# Swaps in a minibinder against a Sharpea HAD-IIB family hydrolase

The target was a HAD-IIB family hydrolase from Sharpea.

Target sequence: LANLMDFIVEENGTHFIDLHTNKETLTSKPVDSQQFANFYQKLSVVTTAAFFNEKGKPYGVGDRDVLDFFMAQAHAREVNKISLSQLMQHTFHKIVVAHYLADSKQLDQLVSQYLPHNLSATKSVNFLFEIQDADTSKSSGIQSYLDTQGIKMSEVVAFGDGDNDLSMIQDAGLGVAMKNAMNDVKKVANMITEDDANRNGVAKFIEKYFFHA

Starting minibinder sequence: SPNLYLLLLVAIRFLEVGEEVRIPLVDEDDFVIVRKVPNGGDDNILRFEIEVTYEGRSEIGYVTIDASLTDEEKTGQLLKAIIDVFRRARDQ

The predicted pose of the binder on its target:
């Protein structure tokens, strides 16, 4: 297996690993923080918070109650709270906007009207949406990076867990679903990890099948 | 997370009086409990007790929700009430 597959893609196509060199590359562009800030100001009629990770640290802007609750629910008890103007001092490849469910339709309209062309929004659940650079969020984003490197998708091991990973998993030389993946992801995958992403499922899969442990 | 919305929906649709849903928070000692409580015989409303434990502090609050609302409206009102009780626990 390892002799046939030298390249790994994970995290929605944003993280590329060359197993020959052990070189890791982020295939994504950072979110243009000024464009996000301008867009986020258009959301001010709705109570929201936005949060991102930078170098393993969580940061957040916006409504303190929304931010603190969602951090406590899903991410971490503590978040580095910053102002919207301070956002330009940070680099992030994804930023999550949390909101109340009652405002979902209004937010959909605001996103449709004001989101810049080079950013994309993906709704993960009814009260969260994720913003990335538009090229990163499309399955073609990883294909464009692979094309610049002369690598075919058939040469890649791809890991995924959500609906946005379906085409990547289906088109990869070896598609691998995380143990905690959605059922439709598991149906198109060639293999399933023994552990979920929170328990180093990708690393354990690589160790088992690529390093003969 | 998918877990949060599902638990809100269970609370709105399926709890009987005295039954509860536990919504875990990241820290194992922190949680939210949503319990259906008596509505005083008014079939037009749902009434919930919300308990939040956060960083060793606890708060209890109540919310009354119009039973005729859509599931999205009901879960939205429940979530807002949960966040209000959470804020009070955080700010103790």
């Amino acid at each position: 297996l390892a002799n046939l597959m030298d390249f790994i893609v994970e995290e929605n196509g944003t993280h590329f690993i060359d197993l020959h060199t052990n070189k890791e590359t982020l295939t994504s562009k950072p979110v243009d923080s000024q464009q996000f800030a301008n867009f986020y100001q258009k959301l001010s009629v709705v109570t929201t918070a936005a949060f991102f990770n930078e170098k393993g640290k969580p940061y957040g802007v916006g409504d303190r109650d929304v931010l603190d609750f969602f951090m406590a629910q899903a991410h971490a008890r503590e978040v580095n709270k910053i102002s919207l103007s301070q956002l330009m001092q940070h680099t992030f490849h994804k930023i999550v906007v949390a909101h109340y469910l009652a405002d979902s339709k209004q937010l959909d309209q605001l996103v449709s009207q004001y989101l810049p062309h080079n950013l994309s929004a993906t709704k993960s659940v009814n009260f969260l949406f994720e913003i990335q650079d538009a090229d990163t969020s499309k399955s073609s984003g990883i294909q464009s990076y692979l094309d610049t490197q002369g690598i075919k998708m058939s040469e890649v091991v791809a890991f995924g867990d959500g609906d946005n990973d379906l085409s990547m998993i289906q088109d990869a030389g070896l598609g691998v679903a995380m143990k905690n993946a959605m059922n439709d992801v598991k149906k198109v995958a060639n293999m399933i990890t023994e552990d979920d992403a929170n328990r180093n499922g990708v690393a354990k899969f690589i160790e088992k099948y690529f390093f003969h442990a | 997370s998918p877990n949060l919305y599902l638990l809100l929906l269970v609370a709105i649709r399926f709890l009987e009086v005295g039954e509860e849903v536990r919504i875990p928070l990241v820290d194992e000692d922190d949680f939210v409990i949503v319990r259906k409580v008596p509505n005083g015989g008014d079939d037009n409303i749902l009434r919930f007790e919300i308990e939040v434990t956060y960083e060793g502090r606890s708060e209890i609050g109540y919310v009354t929700i119009d039973a005729s609302l859509t599931d999205e409206e009901k879960t939205g009102q429940l979530l807002k009430a949960i966040i209000d009780v959470f804020r009070r626990a955080r700010d103790q």

None of these binders was made or assayed, so every structure and binding effect is a prediction.

## 1. Candidate p.Tyr5Phe/p.Leu25Glu/p.Tyr54Leu

This triple swap scored below the starting binder, which remained the parent sequence. Binder Tyr5, in the first helix, had rested against target Leu101 and Phe127, loop residue Leu25 against target Ala72 and Gln73, and strand residue Tyr54 against target Ala72 and Arg77. The candidate could not be placed reliably, and the effects of a lost hydroxyl, a new charge and a lost ring could not be separated.

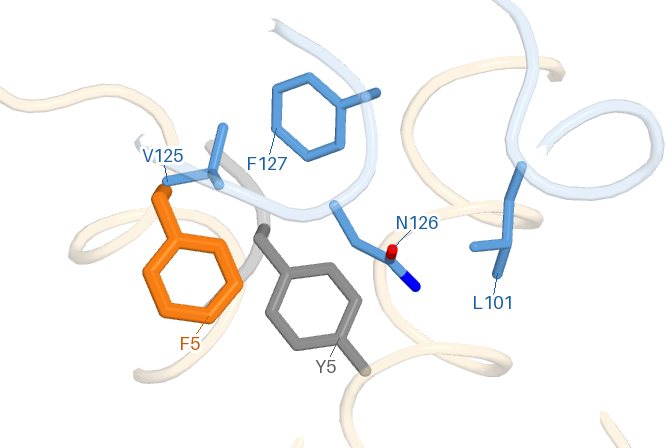
The p.Tyr5Phe swap, with the old side chain gray, the new one orange, and target Leu101, Val125, Asn126 and Phe127 blue. Here and below, any dashes link polar atoms that lie close in one sampled model; a bond that most other predictions lack is treated as absent in the text.

## 2. Candidate p.Tyr5Leu

Predicted affinity fell with p.Tyr5Leu alone. The binder's tyrosine had met target Leu101 and Phe127, whereas leucine gave no dependable complex. Hydrophobic character alone seemed insufficient, perhaps because leucine lacks tyrosine's reach and flat face.

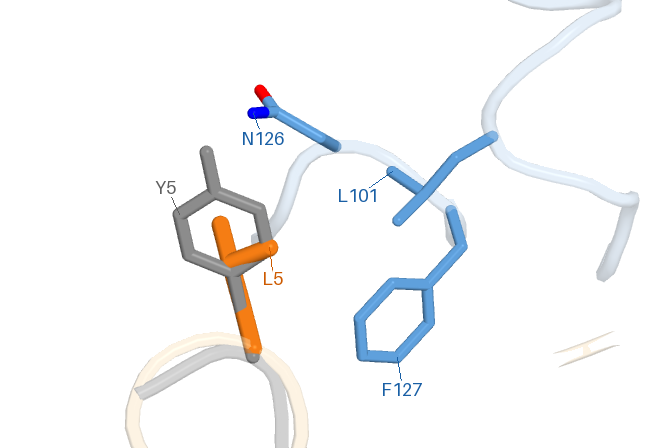
The p.Tyr5Leu swap overlaid on the parent pose, near target Leu101, Asn126 and Phe127.

## 3. Candidate p.Lys80Asn

The p.Lys80Asn candidate scored below the parent sequence. Lys80, in the binder's second helix, had lain against target Tyr100, and with asparagine the binding mode became uncertain. Lysine's long hydrocarbon stem can cover an aromatic ring, which a short amide probably could not do here.

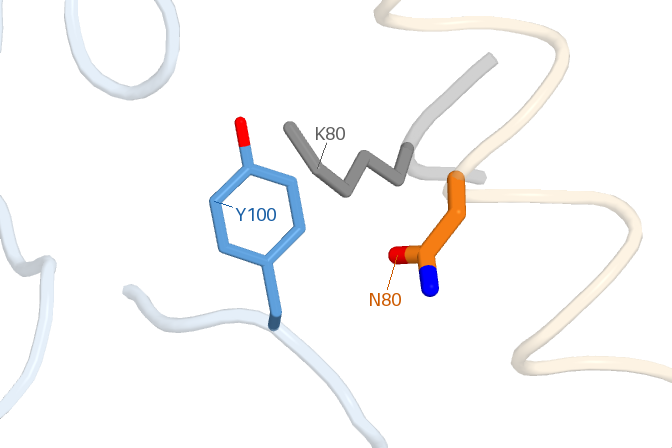
The p.Lys80Asn swap beside target Tyr100.

## 4. Candidate p.Asp43Pro

With p.Asp43Pro, predicted affinity rose, and the candidate became the parent sequence. Neither residue in this binder loop made a lasting target contact, although binder Leu79 gained one with target Tyr100. Proline may have helped indirectly by stiffening the loop.

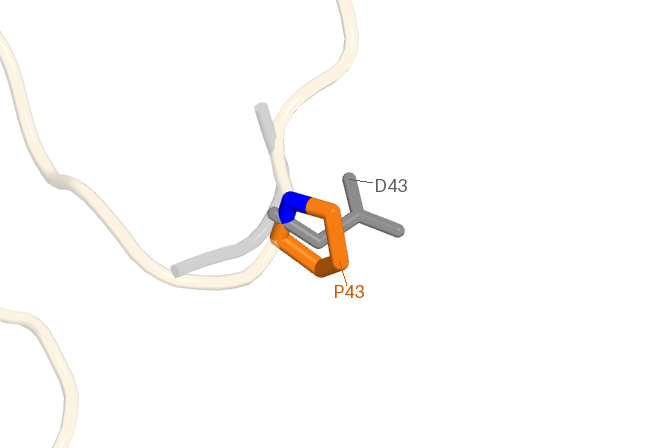
The p.Asp43Pro swap, with the old binder overlaid on the new pose and no target residue close enough to draw.

## 5. Candidate p.Tyr54Leu

On its own, p.Tyr54Leu scored far below the parent sequence. Tyr54, in the binder's third strand, had only grazed target Ala72 in this parent, yet leucine left no reliable pose. So light a contact did not explain the loss; the ring may have supported the binder's own fold.

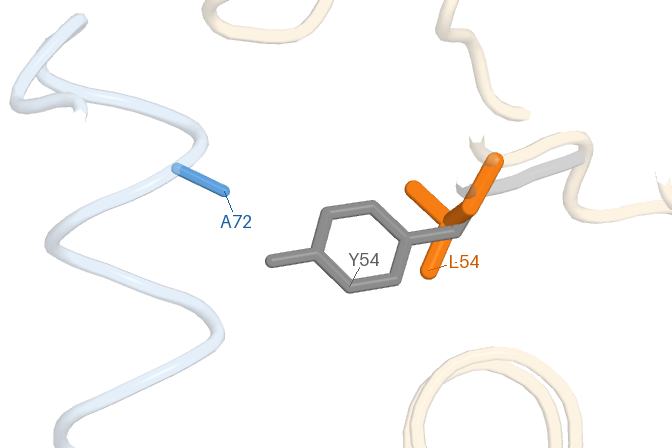
The p.Tyr54Leu swap near target Ala72.

## 6. Candidate p.Gly76Ile

Predicted affinity rose sharply with p.Gly76Ile, which was carried forward. Glycine in the binder's second helix had scarcely reached target Tyr100, Leu101 and Ala102, while isoleucine settled against Tyr100 and Ala102. It probably filled a hydrophobic gap, and may also have steadied the helix.

Elsewhere, binder Ile83 gained contact with target Val66. The improvement came even though binder Leu79 and Ile83 lost target Tyr100, and binder Arg87 lost its salt bridge to target Asp65.

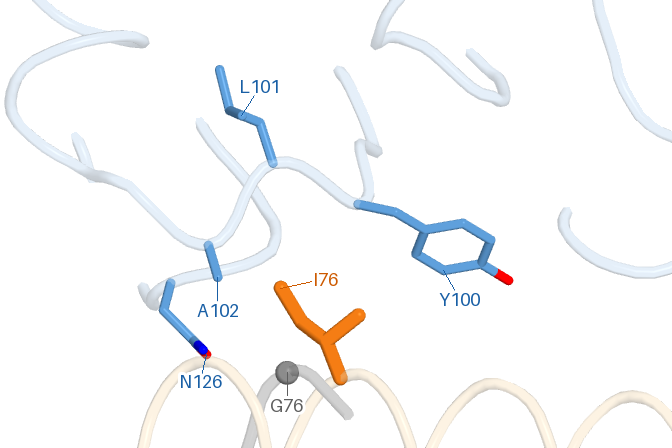
The p.Gly76Ile swap among target Tyr100, Leu101, Ala102 and Asn126.

## 7. Candidate p.Asp27Glu/p.Leu79Ala/p.Ile83Ala

Together, these swaps scored far below the parent sequence. Binder Asp27 had formed a salt bridge with target Arg77. On the second helix, Leu79 had covered target Phe69 and Phe127, and Ile83 had met target Asp65, Val66 and Phe69. No trustworthy complex emerged. The alanines plausibly hollowed out the hydrophobic interface, though the longer acid at position 27 could have contributed.

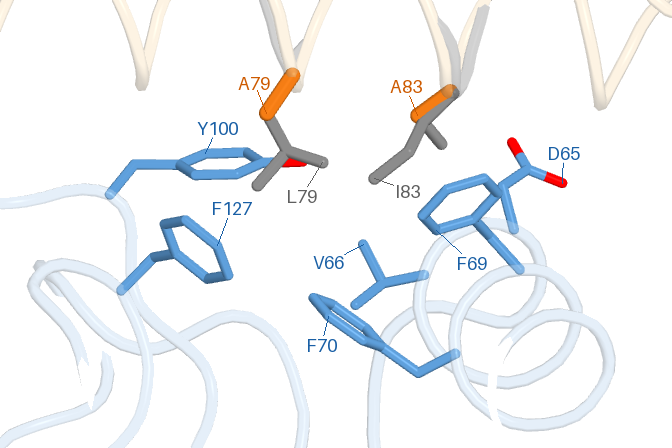
The p.Leu79Ala/p.Ile83Ala swaps overlaid on the parent pose, near target Asp65, Val66, Phe69 and Phe127.

## 8. Candidate p.Asp30Glu/p.Glu55Leu/p.Gln77Leu

This combination scored above the parent sequence and replaced it. In the binder's loops, Glu30 formed a salt bridge to target Arg77, where the parent's Asp30 had held no steady contact. Leu55 lay against the same arginine, which Glu55 had only brushed. Binder position 77, in the second helix, had no persistent target contact before or after.

A longer acid and a nonpolar neighbour may have suited arginine's charged tip and hydrocarbon stem, but no swap was tested alone.

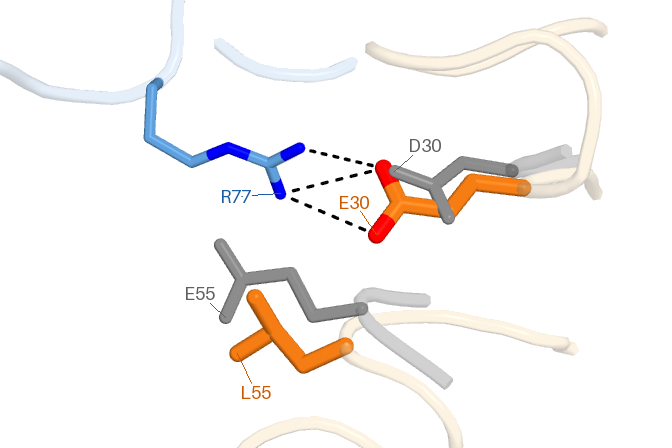
The p.Asp30Glu/p.Glu55Leu swaps around target Arg77.

## 9. Candidate p.Asp27Trp/p.Ile76Phe/p.Leu79Ile

Predicted affinity fell steeply with these three swaps. Binder Trp27 touched target Arg77 but gave up the salt bridge, and Ile79 kept target Phe69 but lost Phe127. Phe76 retained isoleucine's target partners, Tyr100, Ala102 and Phe127, and added His99, Leu101 and Asn126.

Binder Glu72 lost its hydrogen bond to target Asn126, and binder Glu73 lost target Ala102, while Arg87 regained its bridge to target Asp65. The larger ring may have displaced the start of the helix, although either accompanying swap could also explain the fall.

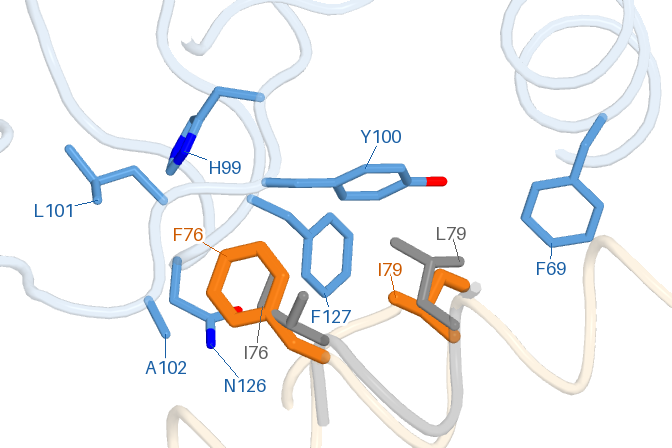
The p.Ile76Phe/p.Leu79Ile swaps among target Phe69, Tyr100, Ala102, Asn126 and Phe127.

## 10. Candidate p.Pro24Gln

The p.Pro24Gln swap left predicted affinity essentially unchanged and was not kept. Proline in the binder's first strand had skimmed target Gln73 and His75. Glutamine made fuller contact with His75, which apparently added little.

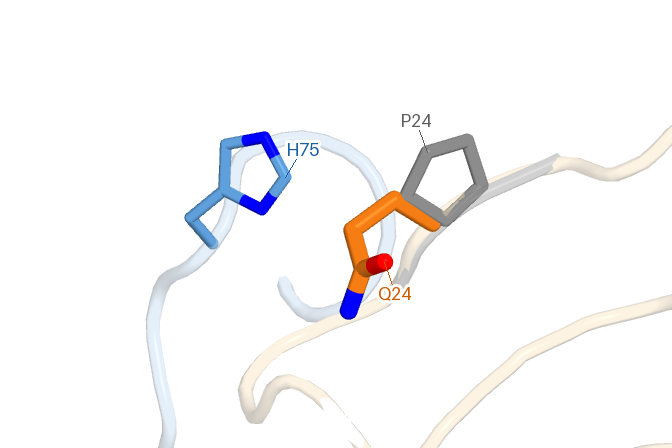
The p.Pro24Gln swap beside target His75.

## 11. Candidate p.Ile23Thr/p.Val26Leu/p.Phe86Gln

This candidate scored far below the parent sequence. Binder Ile23 had hardly touched target Gln73, but loop residue Val26 had made a backbone-to-backbone hydrogen bond with target Ala72 and nestled against Ala72, His75 and Arg77. On the second helix, Phe86 had covered target Asp68, Phe69 and Ala72. The candidate's placement was unresolved; crowding at position 26 and loss of the ring at 86 were both plausible causes.

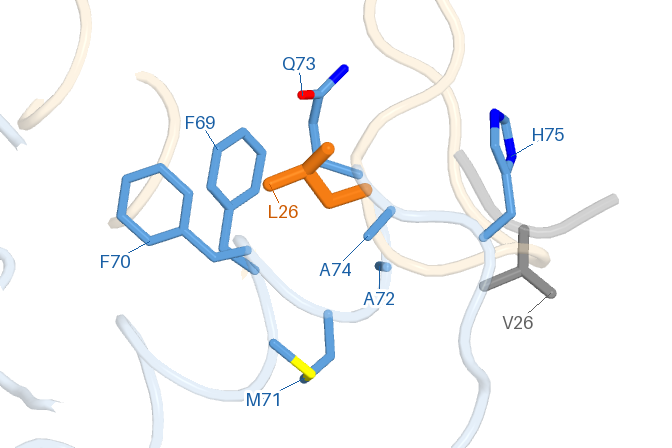
The p.Val26Leu swap overlaid on the parent pose, near target Ala72, Gln73 and His75.

## 12. Candidate p.Ile76Gly

The reversion p.Ile76Gly made predicted affinity fall sharply. Binder Ile76 had engaged target Tyr100, Ala102 and Phe127, whereas glycine merely grazed Leu101 and Ala102. Binder Tyr5 also lost target Val125, and binder Glu72 lost target Ala102 and Asn126. Gains farther along the helix, including Arg87's bridge to target Asp65, did not compensate. This supported the idea that isoleucine anchored its end of the helix.

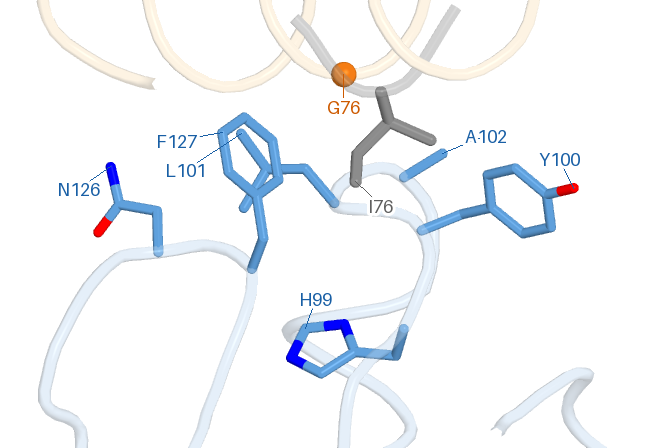
The p.Ile76Gly swap among target Tyr100, Leu101, Ala102, Asn126 and Phe127.

## 13. Candidate p.Leu4Tyr/p.Asp27Asn/p.Arg90His

A large fall in predicted affinity followed these swaps. Leu4, in the binder's first helix, had sat against target Phe69, Phe70 and Phe127. Salt bridges had joined binder Asp27 to target Arg77, and binder Arg90 to target Asp65 and Asp68. No convincing pose remained. Tyrosine may have crowded the aromatic cluster, and the other swaps removed complementary charges, but their shares were unknown.

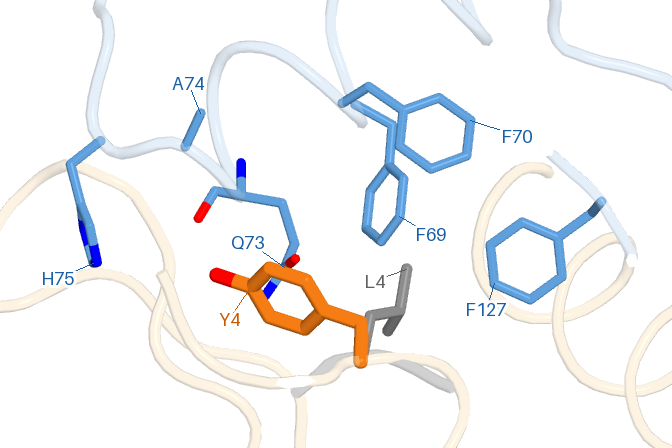
The p.Leu4Tyr swap overlaid on the parent pose, near target Phe69, Phe70 and Phe127.

## 14. Candidate p.Tyr54Phe

With p.Tyr54Phe, the candidate scored about level with the parent sequence, which was retained. Both rings rested on target Ala72. Given the large loss with leucine, binder position 54 appeared to need an aromatic ring but not the hydroxyl.

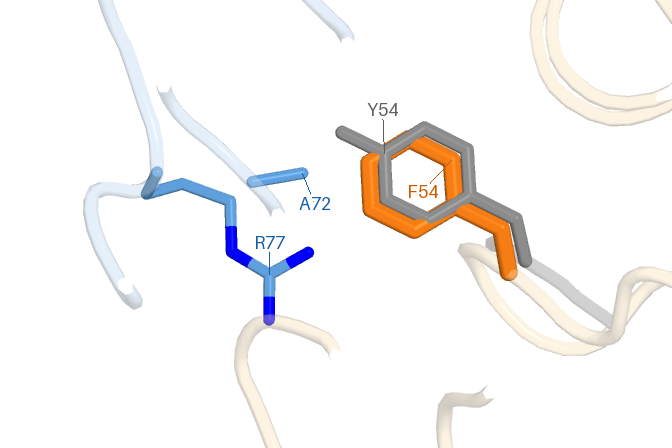
The p.Tyr54Phe swap near target Ala72 and Arg77.

## 15. Candidate p.Val34Ala

Predicted affinity held roughly steady with p.Val34Ala, and the swap was not adopted. Neither side chain in the binder's second strand kept contact with the target, consistent with a position outside the interface.

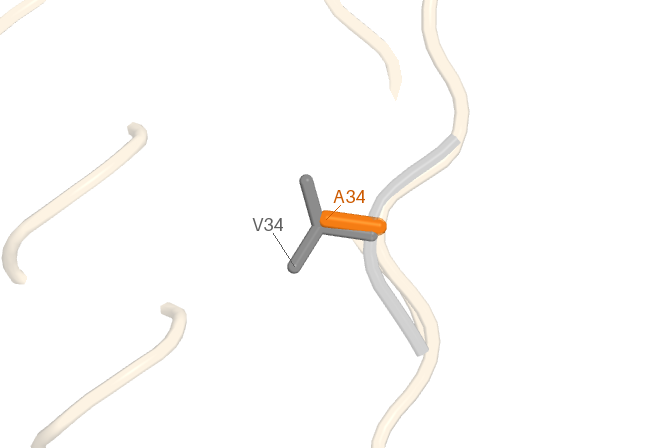
The p.Val34Ala swap, with no target residue near enough to show.

## 16. Candidate p.Leu4Val/p.Glu30Ser/p.Phe86Lys

These swaps scored far below the parent sequence. Binder Leu4 had contacted the target's phenylalanine cluster, Glu30 had paired with target Arg77, and Phe86 had lain across target Asp68, Phe69 and Ala72. The candidate had no well-defined position on the target. Shorter reach, a missing salt bridge and a charge beside target Phe69 could each have contributed.

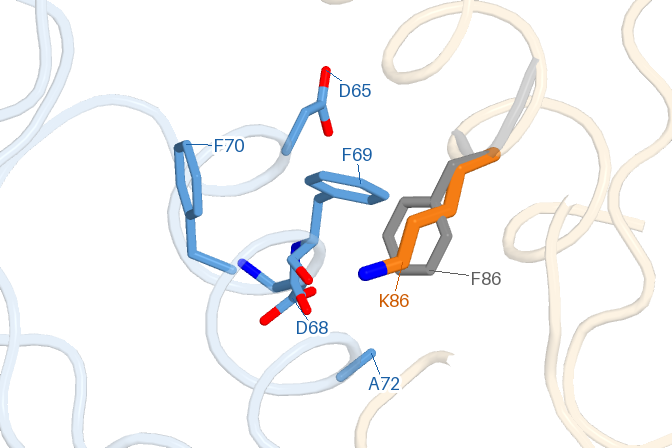
The p.Phe86Lys swap overlaid on the parent pose, near target Asp68, Phe69 and Ala72.

## 17. Candidate p.Leu25Lys

Predicted affinity fell heavily with p.Leu25Lys. Binder Leu25 had pressed against target Ala72 and Gln73 and made a backbone hydrogen bond to His75, whereas lysine only brushed Gln73 and His75. Neighbouring binder Val26 lost its backbone bond to target Ala72 and its packing with Ala72 and His75, although Arg87 regained its bridge to target Asp65. Leucine probably held the loop where its backbone could pair with the target.

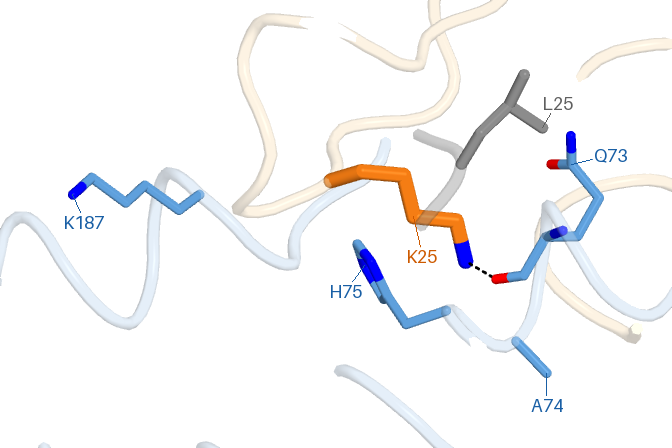
The p.Leu25Lys swap, with the old binder overlaid on the new pose, near target Gln73, Ala74, His75 and Lys187.

## The resulting design and the target's preferences

Candidate 8 was the best overall and scored far above the start, carrying p.Asp30Glu/p.Asp43Pro/p.Glu55Leu/p.Gly76Ile/p.Gln77Leu.

Final sequence: SPNLYLLLLVAIRFLEVGEEVRIPLVDEDEFVIVRKVPNGGDPNILRFEIEVTYLGRSEIGYVTIDASLTDEEKTILLLKAIIDVFRRARDQ

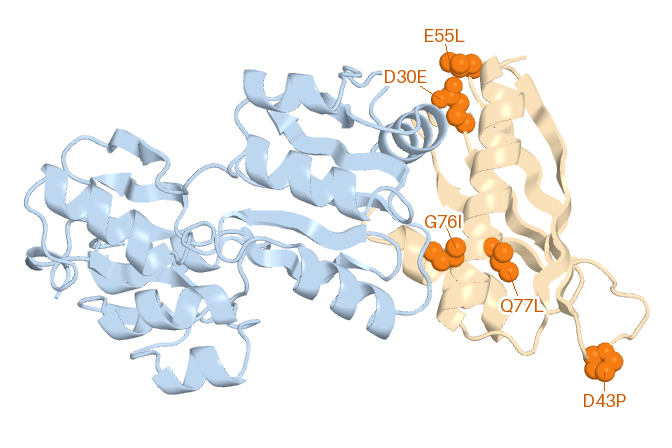
The final complex, with the target pale blue, the binder pale orange and side chains that differ from the start as orange spheres.

The predictions favored a hydrophobic binder face over target Phe69, Phe70 and Phe127, built from Leu4, Tyr5, Leu8, Leu79, Ile82, Ile83 and Phe86. Single swaps supported isoleucine at binder position 76 beside target Tyr100 and Ala102, tyrosine at 5, a long side chain at 80 and an aromatic ring at 54. They also favored leucine at 25, next to Val26's backbone bond with target Ala72, and proline at 43, away from the interface.

Around this face, the favored design surrounded target Arg77 with binder Asp27, Glu30 and Leu55, and paired target Asp65 and Asp68 with binder Arg90, though these positions were varied only in combinations.

The predictions argued against glycine at binder position 76, lysine at 25, leucine at 5 or 54, and asparagine at 80. Less certainly, they disfavored shrinking the hydrophobic face, crowding it with larger rings or making it polar.